Substitutions in a nanobody against a Myxococcus tetratricopeptide repeat protein

Target sequence: MSHTESLRLEADRKFEEGDFAGAREAYRSCLLESAPTPGALGNLSIAEDWDRLEFRIELSKRHPDSKEVRLALAHAYLNAQRPPQAVALLDELIGAETESARRIPLLLVRLRAALAARNFDIAAVDFVELWMAGAHIPPARRFRKGMLREVSGVVDPGVETMLRALESQLTSEASLLEFIAAKRGQLRALADLA

Starting nanobody, numbered sequentially along the chain: QVQLVESGGGSVQAGGSLRLSCAASGNIFYFQALGWFRQAPGKEREGVAALQLYRGKRYYADSVKGRFTVSLDNAKNTVYLQMNSLKPEDTALYYCAAAYFVRENLALRPDEYDYWGQGTQVTVSA

Computed backbone of the complex, before any changes:
Amino acid sequence: MSHTESLRLEADRKFEEGDFAGAREAYRSCLLESAPTPGALGNLSIAEDWDRLEFRIELSKRHPDSKEVRLALAHAYLNAQRPPQAVALLDELIGAETESARRIPLLLVRLRAALAARNFDIAAVDFVELWMAGAHIPPARRFRKGMLREVSGVVDPGVETMLRALESQLTSEASLLEFIAAKRGQLRALADLA
Amino acid sequence: QVQLVESGGGSVQAGGSLRLSCAASGNIFYFQALGWFRQAPGKEREGVAALQLYRGKRYYADSVKGRFTVSLDNAKNTVYLQMNSLKPEDTALYYCAAAYFVRENLALRPDEYDYWGQGTQVTVSA
């Protein structure tokens, strides 16, 4: 059994026992010495009292090709109130992702990061893509329902009508891009309510 | 194509313990929340325990605090619910659920979750 495998097994045991301080240290050691796994990154995130941005930056230097490490770093930037850096990382992750199921969670994070950064161009693109996907993909469908519920008590009654009209107006990629450009101002009101 | 499969249910006397497992297909790293829910006959589905990833938060229903622990085993892509000091009122069908997006502080709300398992029965005898 390798040293890093031994550390990971001990970290898993400590995590299962609820010794999060011990698990945290063991996972950090394991992740610095070996290829990261999604599970070790996930358990470290749960075991931390707070997300340590400096460690996530160092981890990204150790594993520059890991999309999982890059996504964890994007979340760390958001938790540290640095949303433009999160947007930049998510730009790369979304640009490299070809699978629709994997794009949805990345778009959800980038929308939140873009709104926090007040980058309304990106926010509008992500909002519309998530809204349109909601007709077909369960996580995007729930985003669509949740957004309507969140805004209905705060904005003009016509906002729901506007959001539903997006579907009826889109017939091509060119139409989508034109619609996003025309509706940027309308979508800003949703960003200010977030 | 996310699939969640629960196991570990069964019958136990009051005061006993059970550990439920939820095996997830695919990469759980992309989920923002993983949770356990339960539904007793004639009742609505209610949140029991949840992990909110990347925010480092765990949530528990008041009725199970101190008795139940939710955890994640990354090597097995599996979420666990350790249930101690079980009571007859814990009898229910227990579901695992996952979500790519959860609104802040709503991790125990069933309508925040997108993917659901088929459930595993827990029965606690007096």

All structures here are computed rather than measured, and each reported effect rests on how a model rates the predicted interface.

What happens when the nanobody's tyrosine 54 goes to tryptophan, tyrosine 100 to isoleucine and phenylalanine 101 to tyrosine?

Prediction: The mutant scores below the starting design, which remains the incumbent. Originally, Tyr54 in CDR2 rests on target Ala72 and His75, Tyr100 in CDR3 covers target Pro105 and Pro139, and the Phe101 backbone hydrogen-bonds to target Arg142. The mutant cannot be placed reliably, leaving the cause unresolved.

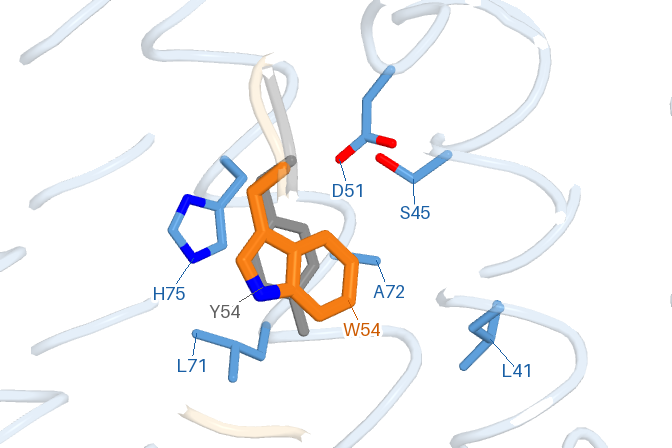
Tyrosine 54 to tryptophan near target Leu71, Ala72 and His75, with the old side chain gray, the new orange and target residues blue. In every panel, a dashed line is a polar contact in that particular model; the description keeps to bonds found in a majority of the models.

What about phenylalanine 29 to tyrosine, with tyrosine 100 and phenylalanine 101 each to leucine?

Prediction: This mutant is expected to be a much weaker binder and is dropped. Phe29 in CDR1 lay against target Pro38, Leu41, Glu68 and Leu71. No dependable complex emerges, so the added hydroxyl cannot be separated from the lost CDR3 rings.

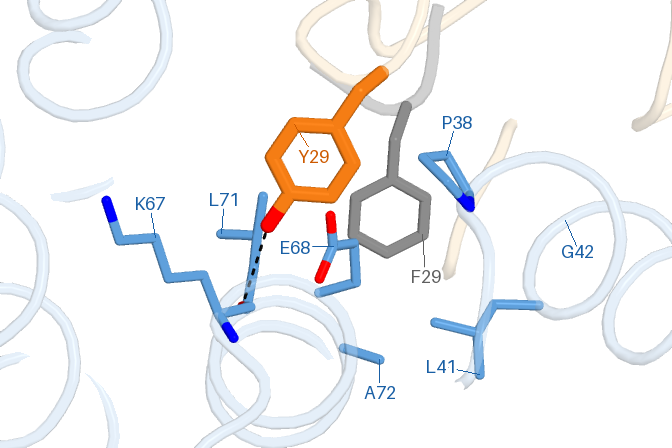
Phenylalanine 29 to tyrosine beside target Pro38, Leu41, Glu68 and Leu71.

How does aspartate 114 to methionine fare?

Prediction: It scores below the incumbent and is discarded. Asp114 in CDR3 touches target Pro139 and forms a salt bridge with target Arg142. The mutant's placement is uncertain, but neutral methionine cannot supply that charge pairing, a likely cost.

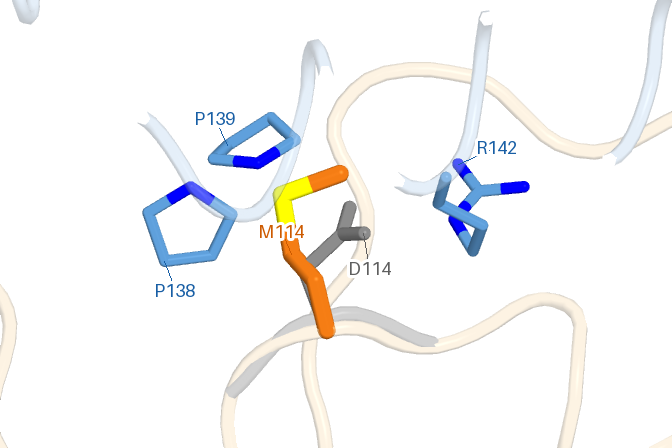
Aspartate 114 to methionine, overlaid on the earlier pose, near target Pro138, Pro139 and Arg142.

What does glutamine 32 to glutamate do?

Prediction: The mutant is predicted to bind more tightly and becomes the incumbent. Gln32 in CDR1 only grazed target Val109, whereas Glu32 meets target His75 and forms a salt bridge with target Arg112. Adding a complementary charge with little change in shape probably explains the gain.

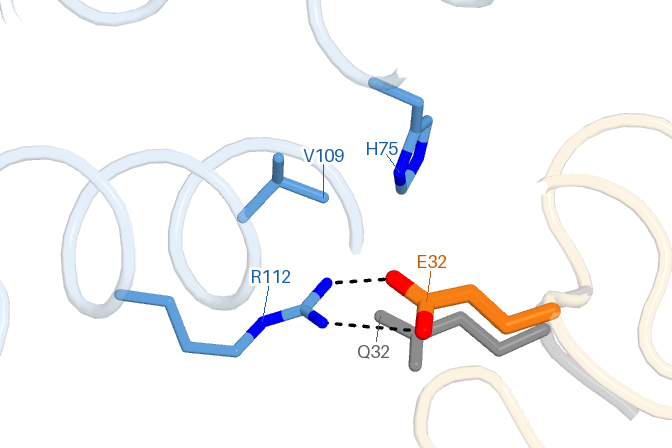
Glutamine 32 to glutamate beside target His75, Val109 and Arg112.

How do arginine 58 to valine and aspartate 114 to phenylalanine compare?

Prediction: Weaker binding is expected, so neither is kept. Val58 in CDR2 still touches target Ile46 but loses arginine's hydrogen bond to that residue's backbone and its contact with target Phe20. Phe114 finds target Phe143 while giving up the Arg142 salt bridge, plausibly a poor trade.

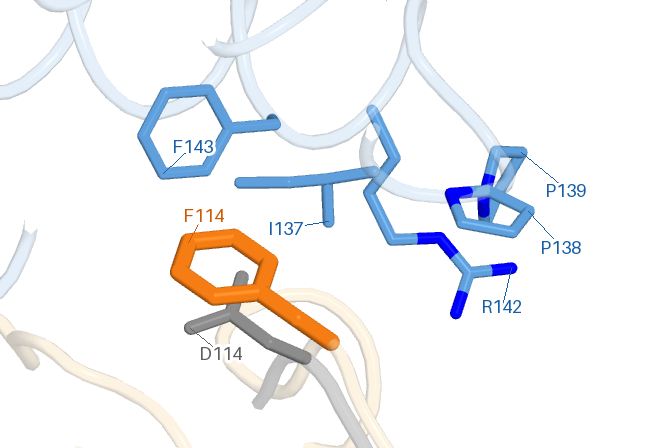
Aspartate 114 to phenylalanine near target Pro139, Arg142 and Phe143.

What follows from phenylalanine 29 to leucine, tyrosine 100 to phenylalanine and aspartate 111 to threonine?

Prediction: The mutant scores about level with the incumbent, which stays. Leu29 keeps target Pro38, Leu41 and Glu68 but loses Leu71 and Ala72. Phe100 still covers both target prolines, suggesting the hydroxyl is dispensable. Either residue at CDR3 position 111 only skims target Arg142.

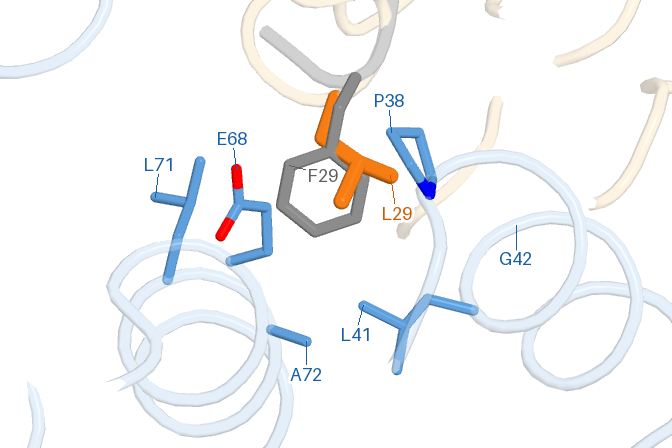
Phenylalanine 29 to leucine beside target Pro38, Leu41 and Glu68.

What if arginine 58 goes to threonine and arginine 103 to histidine?

Prediction: This is expected to be a stronger binder, and both substitutions carry forward. Thr58 retains only the contact with target Ile46. Arg103 in CDR3 sat close to target Arg149, while His103 has no consistent partner. Relief of like-charge repulsion may help, though neither substitution is tested alone.

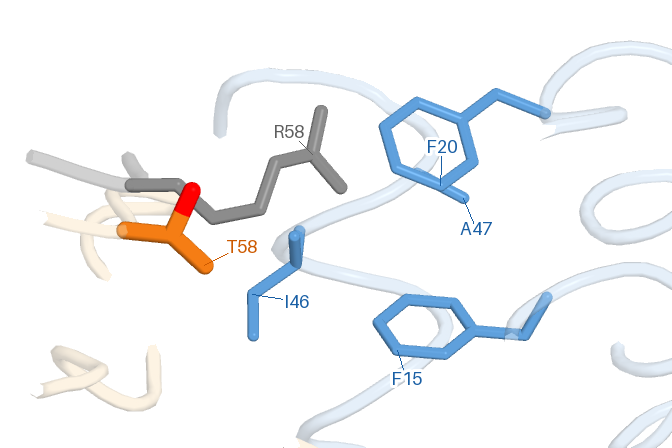
Arginine 58 to threonine near target Phe20 and Ile46.

How does the nanobody respond to glycine 56 to leucine with tyrosine 115 to aspartate?

Prediction: It scores far below the incumbent and is set aside. The Gly56 backbone in CDR2 hydrogen-bonded to target Ser45, and Tyr115 in CDR3 leaned on target Pro139. With no trustworthy pose, crowding at 56 and lost ring packing at 115 are both possible causes.

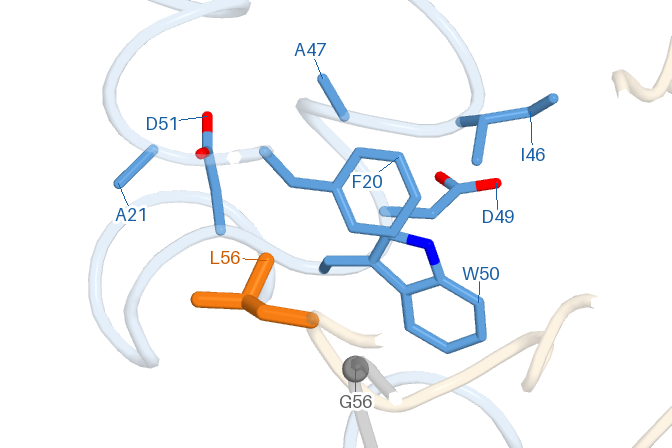
Glycine 56 to leucine near target Ile46, Asp49 and Trp50.

What is the effect of tyrosine 54 to histidine alone?

Prediction: Expected binding is essentially unchanged, and the incumbent stands. His54 keeps target Leu71 and His75 but loses Ala72 and the backbone hydrogen bond to Asn79. The nanobody's Phe29 picks up target Ala72, perhaps compensating.

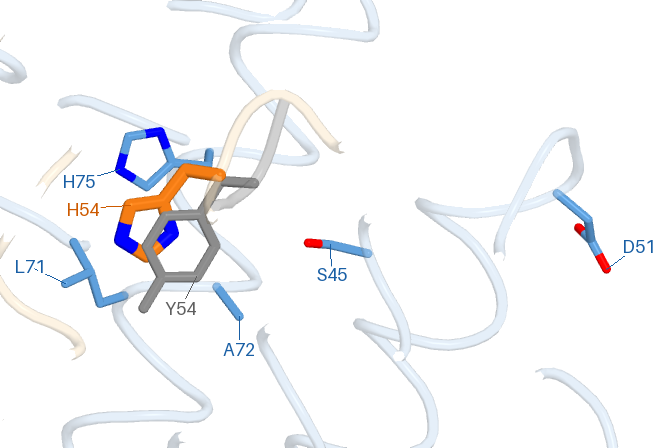
Tyrosine 54 to histidine beside target Leu71, Ala72 and His75.

What comes of phenylalanine 29 to threonine plus threonine 58 to phenylalanine?

Prediction: The mutant is predicted to bind far more weakly and is not retained. Thr29 holds target Pro38 and Glu68 but loses Lys67 and Leu71, while Phe58 adds target Phe20 to its Ile46 contact. These contacts do not readily explain so large a drop.

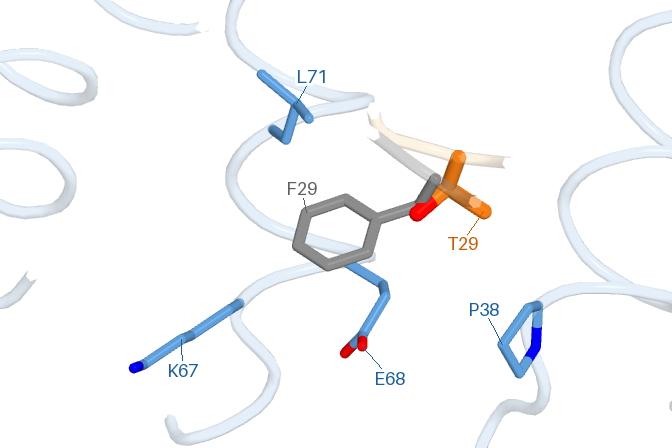
Phenylalanine 29 to threonine near target Pro38, Lys67, Glu68 and Leu71.

And tyrosine 100 to arginine with aspartate 114 to glycine?

Prediction: The pair scores far below the incumbent and is dropped. No credible pose is found. Arginine replaces a ring that covered nonpolar target Ile104, Pro105 and Pro139, and glycine removes a partner for target Arg142, so either could be responsible.

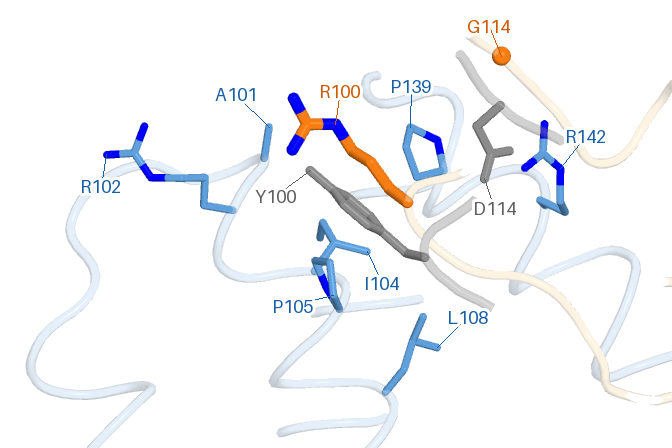
Tyrosine 100 to arginine and aspartate 114 to glycine near target Pro105, Pro139 and Arg142.

Where do isoleucine 28 to asparagine and glycine 56 to alanine leave the design?

Prediction: A much weaker binder is expected, so the incumbent remains. In CDR1, Asn28 loses isoleucine's contact with target Pro38, and neighbouring Asn27 loses its hydrogen bond to target Glu68. Ala56 presses against target Ser45 and Trp50 in place of glycine's backbone hydrogen bond. Both glycine replacements accompany large losses, hinting at limited room, but neither is isolated.

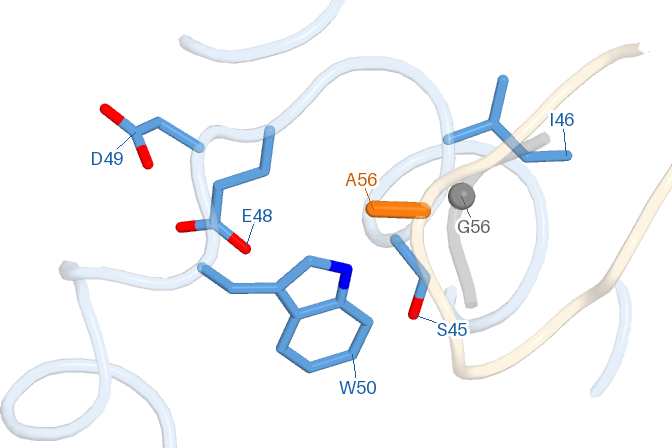
Glycine 56 to alanine beside target Ser45 and Trp50.

What does phenylalanine 29 to leucine do by itself?

Prediction: It scores about the same as the incumbent and is not adopted. Leu29 keeps target Pro38 and Glu68 and releases Lys67 and Leu71, so the ring appears unnecessary.

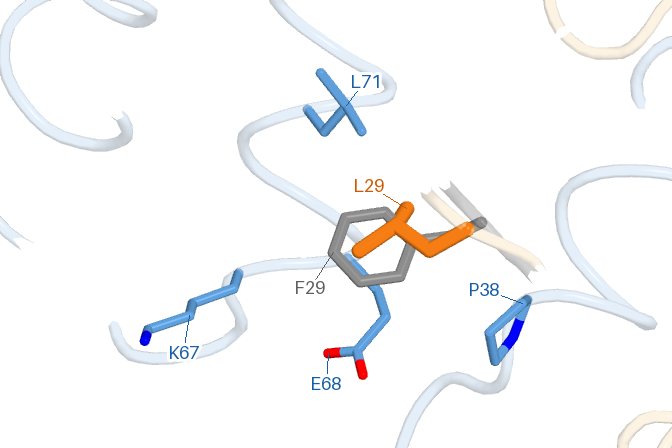
Phenylalanine 29 to leucine near target Pro38, Lys67, Glu68 and Leu71.

How about phenylalanine 29 to tyrosine, tyrosine 100 to tryptophan and aspartate 114 to glutamate?

Prediction: Binding is predicted to be far weaker, and none is kept. Tyr29 loses target Lys67 and Glu68, and Trp100 retains only target Pro105. Glu114 preserves the salt bridge to target Arg142 but leaves Pro138 and Pro139. Larger side chains may fit poorly even when their chemistry is conserved.

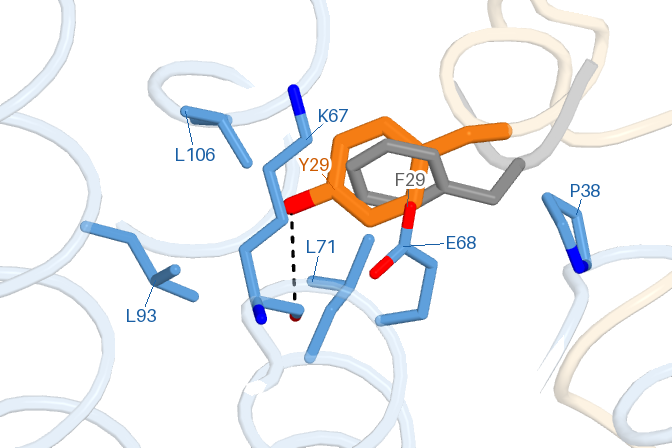
Phenylalanine 29 to tyrosine beside target Pro38, Glu68 and Leu71.

What results from phenylalanine 29 to glycine, tyrosine 54 to histidine and aspartate 111 to serine?

Prediction: The mutant scores above the incumbent and replaces it. Gly29 scarcely reaches the target, and Ser111, like aspartate, just brushes target Arg142. His54 stays on target His75, leaves Leu71 and Ala72, and now hydrogen-bonds to target Asp51. Its backbone bonds to target Ser45 and Asp51 as well as Asn79. Since histidine alone changed little, the gain seems to need the accompanying substitutions; perhaps removing the Phe29 ring lets the loops settle differently.

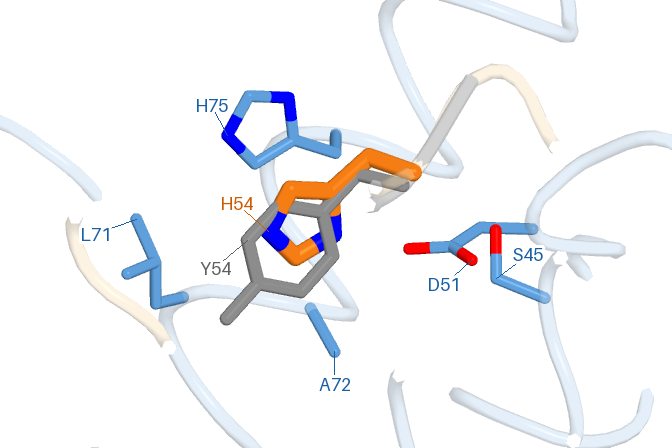
Tyrosine 54 to histidine near target Ser45, Asp51 and His75.

What happens with tyrosine 30 to isoleucine and histidine 54 to leucine?

Prediction: This mutant is expected to bind much more weakly and is discarded. Tyr30 in CDR1 covered target Leu71, Pro105 and Leu106, and leucine lacks histidine's hydrogen-bonding side chain. Either loss could matter, but the complex is too uncertain to tell.

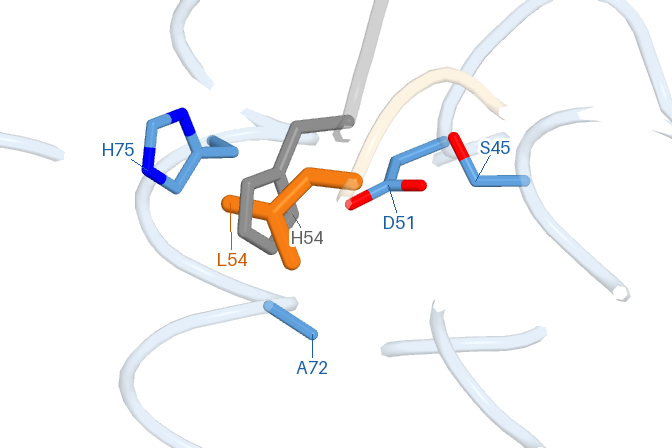
Histidine 54 to leucine, overlaid on the earlier pose, near target Ser45, Asp51 and His75.

The best design overall carries Gly29, Glu32, His54, Thr58, His103 and Ser111. It scores far above the start and has a confidently predicted interface.

Final sequence: QVQLVESGGGSVQAGGSLRLSCAASGNIGYFEALGWFRQAPGKEREGVAALQLHRGKTYYADSVKGRFTVSLDNAKNTVYLQMNSLKPEDTALYYCAAAYFVHENLALRPSEYDYWGQGTQVTVSA

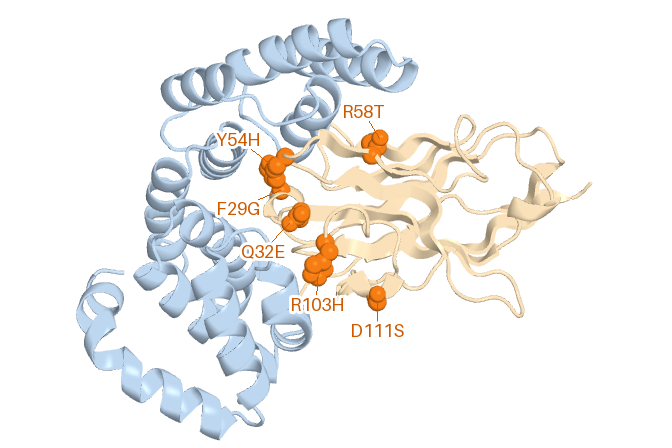
The final complex, with the target pale blue, the nanobody pale orange and side chains that differ from the start as orange spheres.

Against this target, the predictions favor acidic nanobody residues facing its arginines: Glu32 for Arg112 and Asp114 for Arg142, the positions best supported by single substitutions. They also favor tyrosine or phenylalanine at 100 over the target's prolines, and keeping Tyr30, Phe101 and Tyr115, although these were changed only in combinations. His54 suits target Asp51 when accompanied by Gly29 and Ser111. Thr58 rests on target Ile46, and His103 ends up hydrogen-bonded to target Glu150. The unchanged framework contributes too, with Arg19 pairing with target Glu16, and Leu72 and Asn74 lying along the target's Gly39 to Asn43 stretch.

The predictions argue against replacing Asp114 and, less certainly, against any side chain at 56, extra bulk at 29 or 100, and arginine at 103 beside target Arg149.